The target is endoribonuclease YbeY from Candidatus Azambacteria, with this sequence: MKESVIVDVRNFTRRNAYVPAVKRAIAAALLLCGKKGMYEVSVAIVGNAQMRSLKQEWKGESTVTDVLSFPFSDFQEMKGARTQRVAESLGEIVICAPYAERQAKELGISVKDNMITLAAHGAIHLCGIDHEISEREYEKTLAIQKKVLQIVTKRVNI

The starting binder is a nanobody, numbered sequentially along its chain: QVQLQESGGGLVQAGGSLRLSCAASGRLFLIKLVGWFRQAPGKEREFVAAIRWGGSTTYDADSVKGRFAISRDNAKNTVYLQMNSLKPEDTAVYYCAASIGRRPSVKPEYFNYWGQGTQVTVSS

Computed backbone of the complex, before any changes:
């Protein structure tokens, strides 16, 4: 499959980030959302304290969650300088690794599978699909996430 | 709290090259943009180049167009400024700077954290 998405992953923890799977999950999710151009997404893998700090700074809440998405539509041009980009930035996804690990244990799934699902979830939000708006968008989100997991893990015959 | 440490400055002849490094440490997950400013004696600090922290988008000033390139190594949390075709007017103290702001600006006021600076001297 020809890759049309640049995914930049930074891990701010000592935990496994499953980078190749995360990159594939985001690329698959964007394609399923109909994003067919040359796009860029950045991913930050963080711990509980880091997630709490980010959520407070950006959402005004001091809680930990599994994933956050930040669209970068406002972060485009710099007045007084030349802007150079390879691809259009869709934004940033932040995944809390220890939260994802606990969640995977509670759900009886592998950490890798949960990381794939969370990465896809973040990418779907960057496409403008907000599962909190309607039941239809919620179901669409779940359908895309399931398909991404199958694609990345190649479990079509399970 | 973010710490920035520049290195790689020095004396070079006109037409030469240098590569500046800015090693970042601390609460890096808050940073959105890292860049370089420079200040020659008797002049104001001027924007040189910047790169998104978590992407490939870069910005540069017209005065360094085609000569300087900014890049990042995520594993080392380090930003580089490759300076080619150096001219005597590039002589300055070069400062690494980082911002938590969402709207990038060439103005120093938009940068929250600063390094100590590294001297670049270009002789004729």
């Amino acid at each position: 499959m020809k890759e049309s998405v640049i995914v930049d992953v930074r891990n701010f923890t000592r935990r496994n980030a499953y980078v190749p799977a995360v990159k594939r999950a985001i690329a698959a999710a964007l394609l399923l959302c109909g994003k067919k151009g040359m796009y860029e997404v950045s991913v930050a893998i963080v711990g509980n304290a880091q997630m709490r700090s980010l959520k407070q700074e950006w959402k005004g809440e001091s809680t930990v969650t599994d994933v956050l998405s930040f669209p970068f539509s406002d972060f485009q041009e710099m007045k007084g300088a030349r802007t150079q980009r390879v691809a259009e930035s869709l934004g940033e996804i932040v995944i809390c690794a220890p939260y994802a690990e606990r969640q995977a244990k509670e759900l009886g799934i592998s950490v890798k599978d949960n990381m794939i699902t969370l990465a896809a979830h973040g990418a779907i939000h960057l496409c403008g699909i907000d599962h909190e708006i309607s039941e239809r968008e919620y179901e669409k989100t779940l359908a895309i996430q399931k398909k991404v997991l199958q694609i990345v893990t190649k479990r079509v015959n399970i | 709290q973010v710490q920035l440490q520049e290195s790689g400055g020095g004396l070079v002849q006109a037409g030469g090259s240098l590569r500046l490094s800015c090693a970042a440490s601390g609460r890096l997950f808050l940073i959105k943009l890292v860049g370089w400013f420079r200040q020659a004696p008797g002049k104001e600090r001027e924007f040189v180049a910047a790169i998104r922290w978590g992407g490939s988008t870069t910005y540069d000033a017209d005065s360094v167009k085609g000569r300087f390139a900014i890049s990042r190594d995520n594993a080392k949390n380090t930003v580089y400024l490759q300076m080619n075709s150096l001219k005597p007017e590039d002589t300055a103290v070069y400062y690494c700077a980082a911002s938590i702001g969402r709207r990038p600006s060439v103005k120093p006021e938009y940068f929250n954290y600063w390094g100590q600076g590294t001297q670049v001297t270009v002789s004729s």

Every structure and every verdict on binding below comes from computation rather than measurement.

## Round 1: Phe29 and Ser56

The binder takes Phe29 to Ser and Ser56 to Lys. Phe29, in the CDR1 loop, lies against target Phe12, Gln50, Ser53 and Leu54, while Ser56, in CDR2, hydrogen-bonds to target Glu40. The variant's predicted affinity decreases, so the starting design remains the current lead.

Ser29 no longer reaches target Ser53 or Leu54, and Lys56 trades the side-chain hydrogen bond for contact with target Ile6. Losing the aromatic ring is a plausible cost, though neither substitution is tested alone.

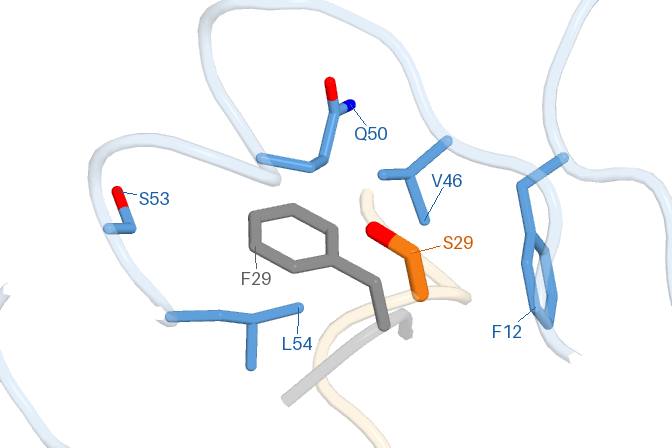
Phe29 to Ser near target Phe12, Gln50 and Leu54, with the old side chain gray, the new one orange and target residues blue. These views use one predicted model apiece and draw its polar contacts as dashes; the discussion ignores those that don't recur across predictions.

## Round 2: Ala50, Gly55, Arg103 and Ser105

Ala50 to Gly and Gly55 to Asp in CDR2 accompany Arg103 to Gly and Ser105 to Gly in CDR3. The Gly55 backbone bonds to target Asp8, Arg103 pairs with target Asp74, Ser105 grazes target Met78, and Ala50 has no lasting contact. The set seems to diminish predicted affinity greatly and is dropped.

No reliable binding geometry emerges. Asp55 may repel target Asp8, and the added glycines may loosen the loops.

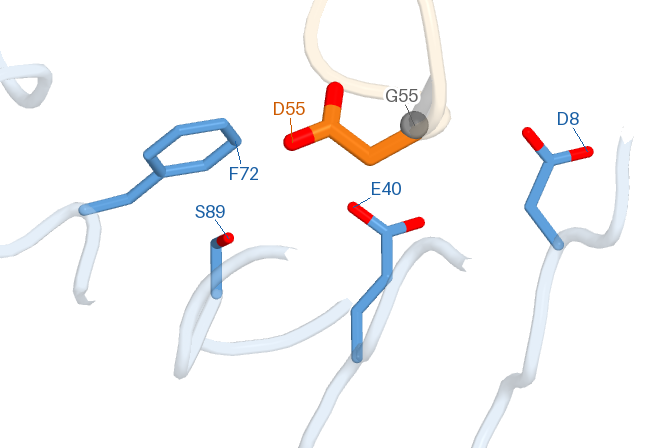
Gly55 to Asp, superimposed on the lead's pose, near target Asp8 and Glu40.

## Round 3: Arg27 and Ser56

Arg27 to Ser, in CDR1, and Ser56 to Gly replace side chains that hydrogen-bond to target Ser53 and Glu40, respectively. The pair seems to hurt predicted binding and is not kept.

Both bonds disappear, although Gly56 still holds Glu40 through its backbone. The salt bridge from binder Asp60 to target Arg82 also goes, so several small losses probably add up.

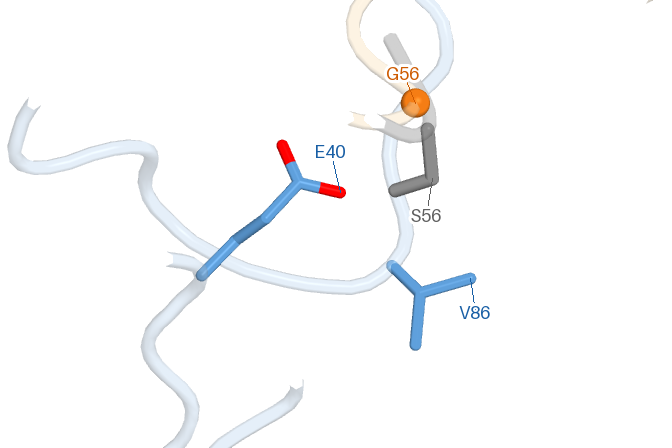
Ser56 to Gly beside target Glu40 and Val86.

## Round 4: Leu30, Arg52, Trp53 and Arg103

This round combines Leu30 to Tyr, Arg52 to Ile, Trp53 to Glu and Arg103 to Leu. Leu30 brushes target Leu54, Arg52 engages target Phe75 and Ser89, Trp53 rests on target Arg10, and Arg103 pairs with target Asp74. The variant's modelled bond with the target is far weaker than that of the current lead, which stays.

Glu53 forms a salt bridge with Arg10, but Ile52 loses the hydrogen bond to Ser89, Leu103 leaves Asp74, and Tyr30 finds no partner. The new charge pair apparently cannot repay these losses.

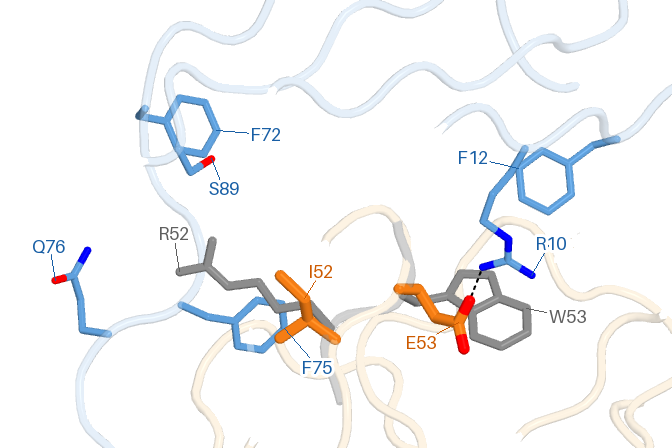
Arg52 to Ile and Trp53 to Glu, with target Arg10, Phe75 and Ser89.

## Round 5: Lys32 and Pro104

Lys32 to Tyr replaces a CDR1 residue that leans on target Trp58 and forms a salt bridge with target Glu92. Pro104 to Arg replaces a CDR3 ring seated against target Phe75 and Met78. If the binder acquires both, the complex is expected to be much less stable, and neither is kept.

The variant has no dependable placement. It may suffer from losing the charge pair, from setting a charge against nonpolar side chains, or from both.

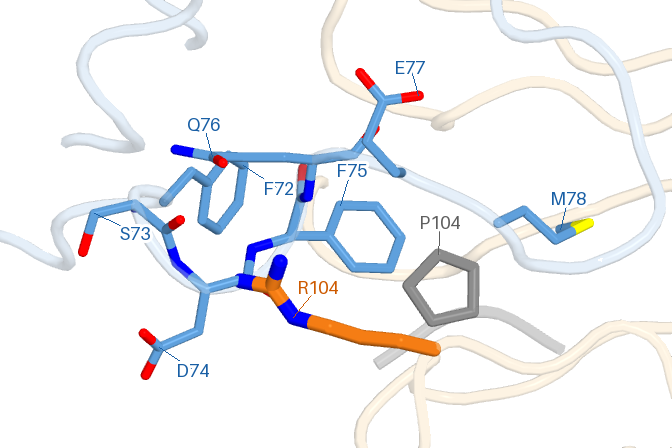
Pro104 to Arg, superimposed on the lead's pose, near target Phe75 and Met78.

## Round 6: Lys32, Gly54, Gly55 and Ser105

The substitutions are Lys32 to Leu, Gly54 to Gln, Gly55 to Thr and Ser105 to Asn. Lys32 pairs with target Glu92, the glycine backbones bond to target Ser42 and Asp8, and Ser105 skims target Met78. Computed affinity decreases sharply, and the lead is unchanged.

The structure is too uncertain to supply contacts. Like earlier poor variants, this one lacks Lys32 and Gly55, which makes those substitutions suspects.

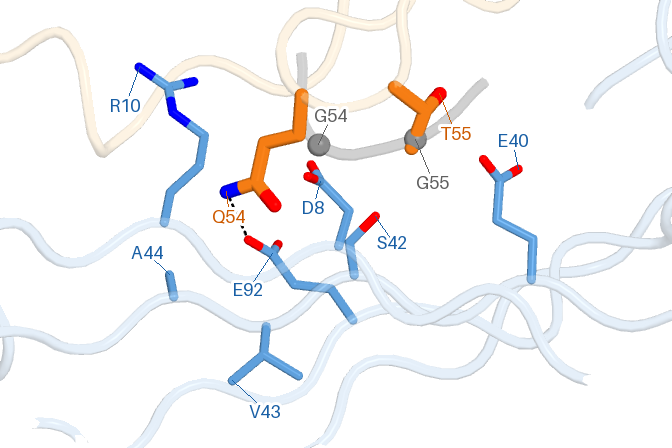
Gly54 to Gln and Gly55 to Thr near target Asp8, Arg10 and Ser42.

## Round 7: Leu30 and Ile100

Leu30 to Trp in CDR1 and Ile100 to Val in CDR3 alter faint contacts, the first with target Leu54 and the second with target Glu57 and Trp58. They seem to leave predicted affinity intact and are not carried forward.

Trp30 settles against target Ser53, which binder Arg27 and Phe29 release, while Val100 makes no steady contact. Gains and losses plausibly cancel.

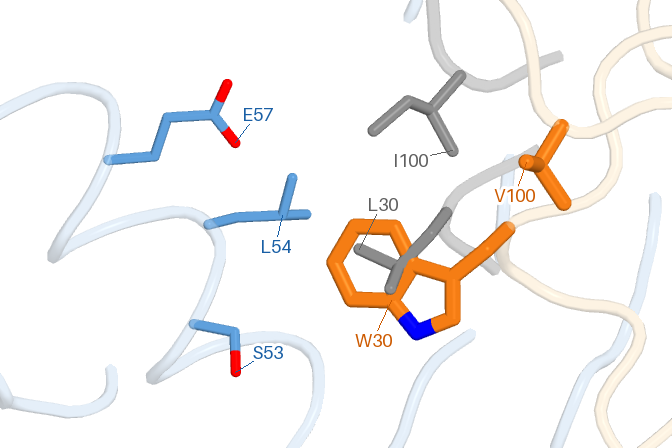
Leu30 to Trp and Ile100 to Val beside target Ser53, Leu54 and Glu57.

## Round 8: Arg103

Arg103 to Asn, made alone, removes the charge that pairs with target Asp74. It seems not to matter for predicted binding, and the lead keeps arginine.

Asn103 lies against target Gln76 instead. The salt bridge appears dispensable, perhaps because water competes well for such surface charges.

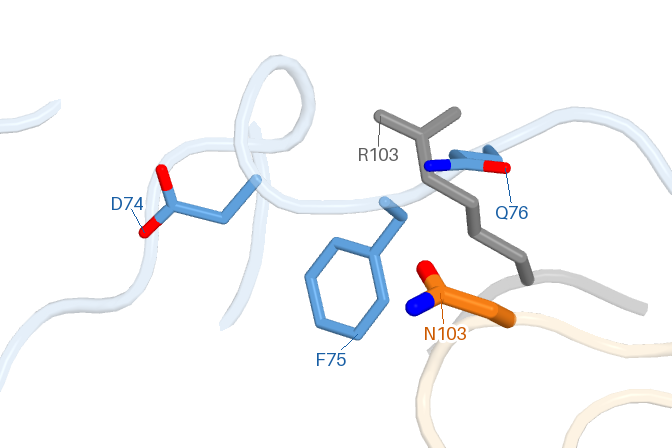
Arg103 to Asn with target Asp74, Phe75 and Gln76.

## Round 9: Gly54 and Arg102

Gly54 to Ile comes with Arg102 to Phe. Gly54 offers only a backbone hydrogen bond to target Ser42, while Arg102, in CDR3, meets target Trp58 and pairs with target Asp74. In this variant, the predicted bond with the target is stronger, and it becomes the current lead.

Ile54 keeps the backbone bond and covers target Asp8, Arg10, Phe12, Ser42 and Ala44. Phe102 joins the aromatic rings of target Trp58 and Phe70. Both probably shield more surface from water, but their contributions cannot be separated.

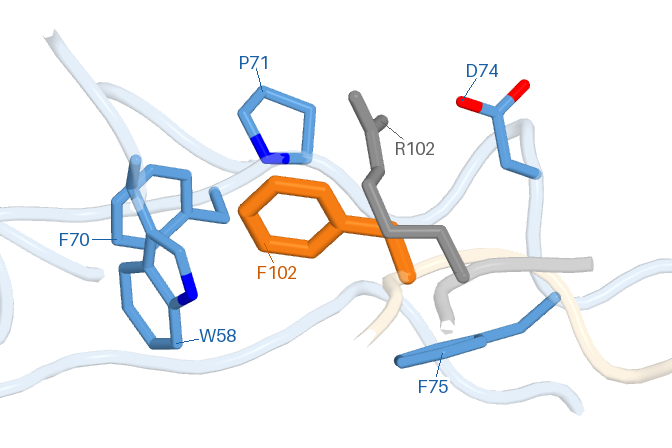
Arg102 to Phe among target Trp58, Phe70, Asp74 and Phe75.

## Round 10: Phe29 and Ser56

Phe29 to Lys removes the ring lying against target Phe12 and Leu54, and Ser56 to Tyr enlarges a partner of target Glu40. With both, the complex is predicted to be far less stable, so the lead stands.

No trustworthy arrangement is found. As in round 1, a polar residue at binder position 29 may suit this partly hydrophobic patch poorly, though position 56 again changes alongside it.

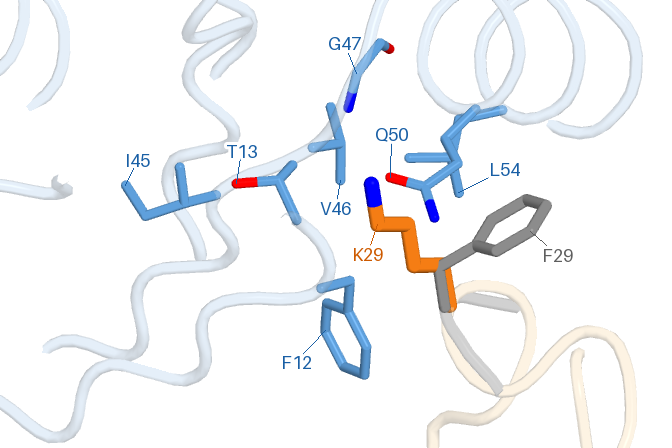
Phe29 to Lys, superimposed on the lead's pose, near target Phe12, Val46 and Leu54.

## Round 11: Arg52 and Gly55

Arg52 to Ile and Gly55 to Asn both fall in CDR2, where Arg52 now rests on target Phe72 and the Gly55 backbone bonds to target Asp8. The variant's predicted affinity decreases steeply, and it is discarded.

Its contacts cannot be assigned reliably. Glycine may permit a backbone shape that other residues resist, but Ile52 also features in the large loss of round 4.

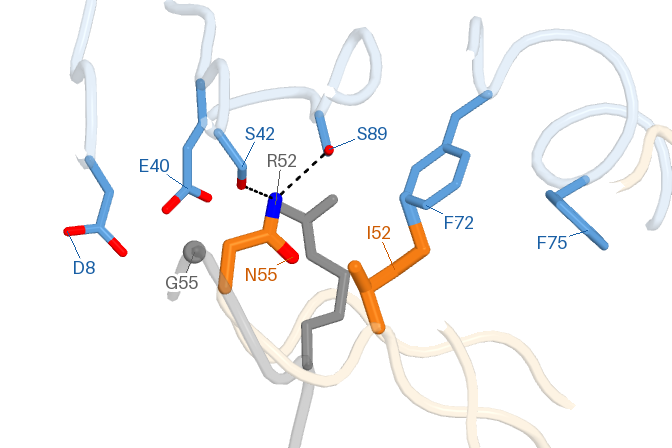
Gly55 to Asn and Arg52 to Ile near target Asp8, Phe72 and Ser89.

## Round 12: Lys32

Lys32 to Pro changes only the binder residue that meets target Trp58 and Glu92. It seems to diminish modelled affinity severely, and lysine stays.

The binder finds no convincing position. Every replacement of Lys32 accompanies a large loss, suggesting that the salt bridge matters, although proline could also distort CDR1.

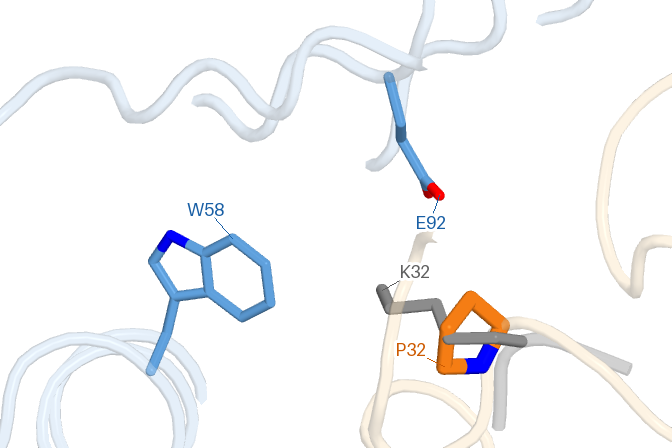
Lys32 to Pro with target Trp58 and Glu92.

## Round 13: Val106

Val106 to Thr exchanges a methyl for a hydroxyl where CDR3 meets target Met78 and Gly80. It seems to help predicted binding, and the variant becomes the current lead.

Thr106 retains only the contact with Met78, so the contacts do not explain the gain. A more polar side chain of similar shape may sit more comfortably at this loop.

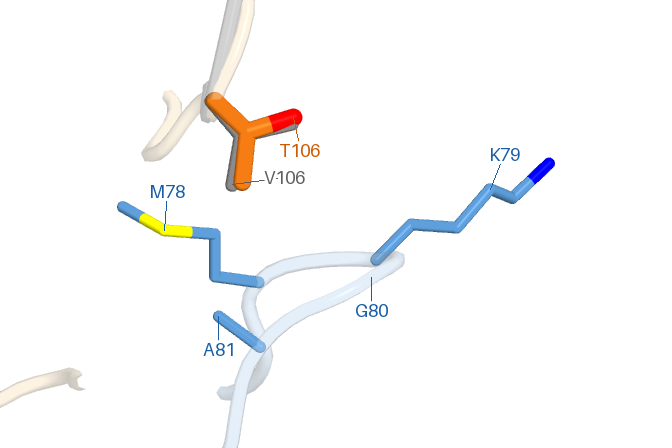
Val106 to Thr beside target Met78 and Gly80.

## Round 14: Leu28, Ser56, Ile100 and Arg103

The binder takes Leu28 to Ile, Ser56 to Arg, Ile100 to Leu and Arg103 to Lys. The old residues touch target Phe12, Glu40, Glu57 and Phe75, respectively. The computed bond with the target is stronger than in the current lead, and all four are carried forward.

Arg56 keeps the backbone bond to Glu40, lies along target Ile6 and forms a salt bridge with target Asp8, which binder Gly55 and Arg72 release. Ile28 and Lys103 keep their partners, Leu100 makes only glancing contact, and binder Leu30 closes on target Leu54. Arg56 is the largest chemical change, but the gain belongs to the set.

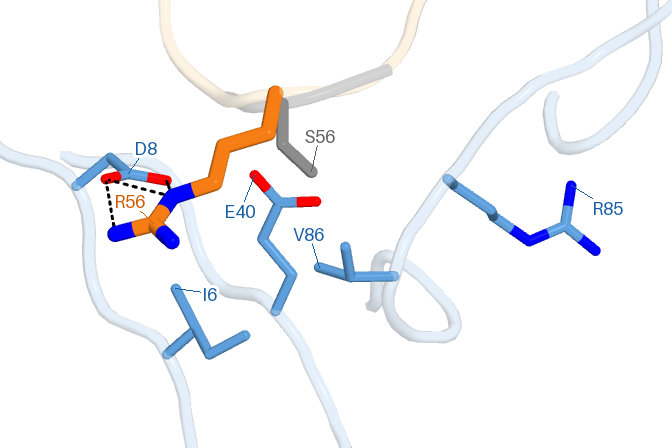
Ser56 to Arg with target Ile6, Asp8 and Glu40.

## Round 15: Thr58 and Thr106

Thr58 to Tyr alters a CDR2 residue bonded backbone to backbone with target Gln84, and Thr106 to Met lengthens a neighbor of target Met78. Should the binder acquire both, the complex is expected to be much less stable, so both threonines remain.

The modelled placement is unreliable. Either larger side chain might crowd the target loop and strand running from Met78 to Gln84.

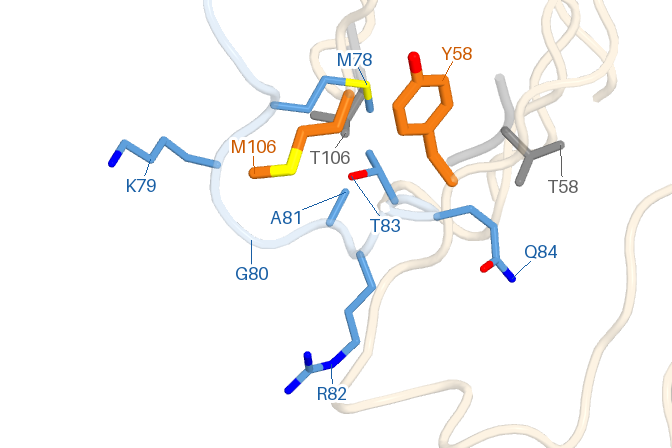
Thr106 to Met and Thr58 to Tyr along target Met78 through Gln84.

## Round 16: Gly101

Gly101 to Ser adds a small side chain where CDR3 just reaches target Trp58. Predicted affinity is maintained, and the lead keeps glycine.

Ser101 has no persistent target contact, which is probably why it changes so little.

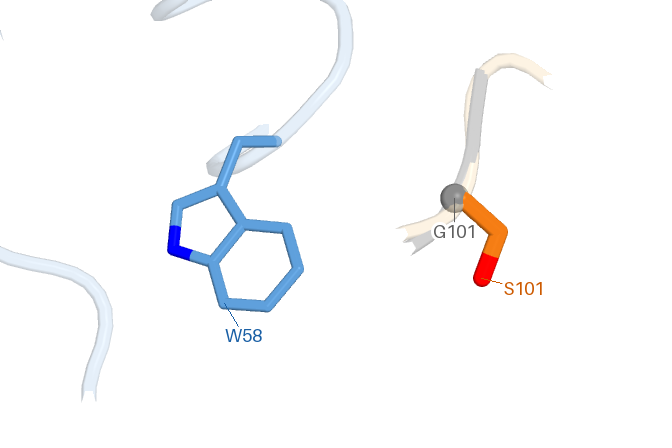
Gly101 to Ser near target Trp58.

## Round 17: Leu33, Trp53, Arg56 and Thr106

Leu33 to Phe joins Trp53 to Asn, Arg56 to Ala and Thr106 to Arg. Thr106 and, faintly, Leu33 touch target Met78, Trp53 lies on target Arg10, and Arg56 engages target Ile6, Asp8 and Glu40. The combination seems to diminish predicted affinity greatly and is set aside.

Asn53 hydrogen-bonds to Arg10 but no longer covers it, and Ala56 keeps only its backbone bond. Phe33 finds no partner, while Arg106 still meets Met78. Shrinking the large CDR2 side chains is a likely cost, though not an isolated one.

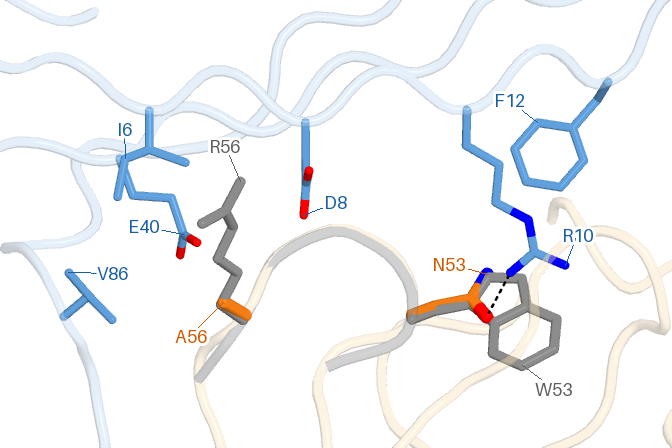
Arg56 to Ala and Trp53 to Asn with target Ile6, Asp8, Arg10 and Glu40.

## Round 18: Pro104 and Ser105

Pro104 to Ala removes the ring against target Phe75 and Met78, and Ser105 to Leu enlarges a residue that grazes the same methionine. The pair seems to hurt predicted binding and is not adopted.

Neither new residue holds a steady contact. Proline probably supplies both close packing and loop stiffness, which the neighboring leucine does not replace.

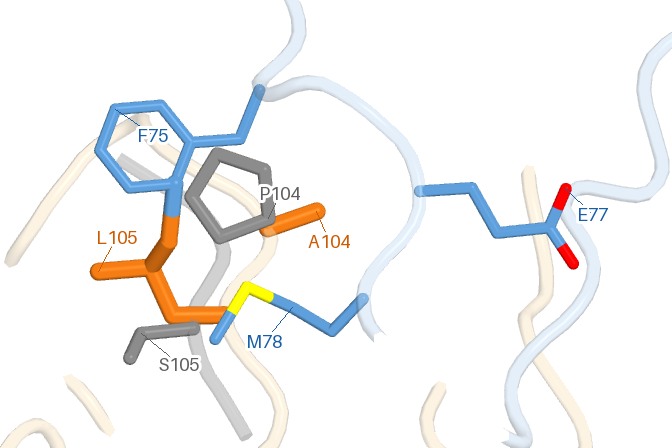
Pro104 to Ala and Ser105 to Leu near target Phe75 and Met78.

## What the target favors

The best design is the lead from round 14, predicted to bind far better than the start. It carries Leu28 to Ile, Gly54 to Ile, Ser56 to Arg, Ile100 to Leu, Arg102 to Phe, Arg103 to Lys and Val106 to Thr.

Its sequence is: QVQLQESGGGLVQAGGSLRLSCAASGRIFLIKLVGWFRQAPGKEREFVAAIRWIGRTTYDADSVKGRFAISRDNAKNTVYLQMNSLKPEDTAVYYCAASLGFKPSTKPEYFNYWGQGTQVTVSS

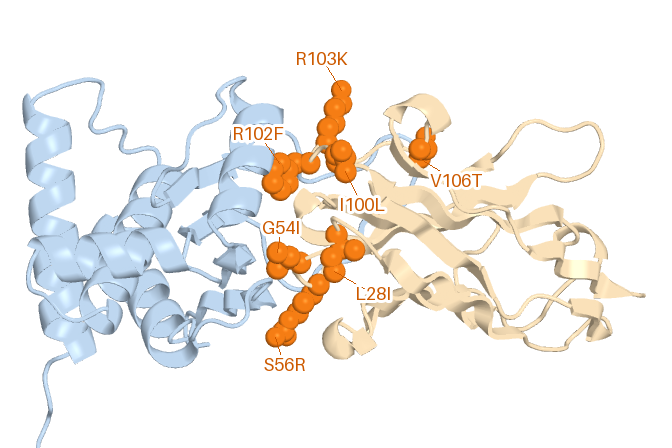
The final complex, with the target pale blue, the binder pale orange and side chains that differ from the start as orange spheres.

The predictions favor broad, largely nonpolar packing. Binder Phe29 covers target Phe12 and Leu54, Trp53 lies on target Arg10, and Ile54 fills the strand surface around target Ser42 and Ala44. In CDR3, Phe102 sits among target Trp58, Phe70, Phe72 and Phe75, with Pro104 against target Phe75 and Met78.

Charges are favored at particular sites: binder Lys32 opposite target Glu92, and Arg56 opposite target Asp8. Binder Thr58 and framework Asp60 add backbone pairing with target Gln84 and Arg82, and threonine is preferred to valine at binder position 106. Salt bridges to target Asp74 appear optional, and binder positions 30, 100, 101 and 103 tolerate some change.

The predictions disfavor designs that replace binder Lys32, Arg52, Gly55 or Pro104, strip the rings from positions 29 and 53, or add bulk at 58 and 106. Most of these warnings rest on combined substitutions, so they are firmer for the combinations than for any single residue.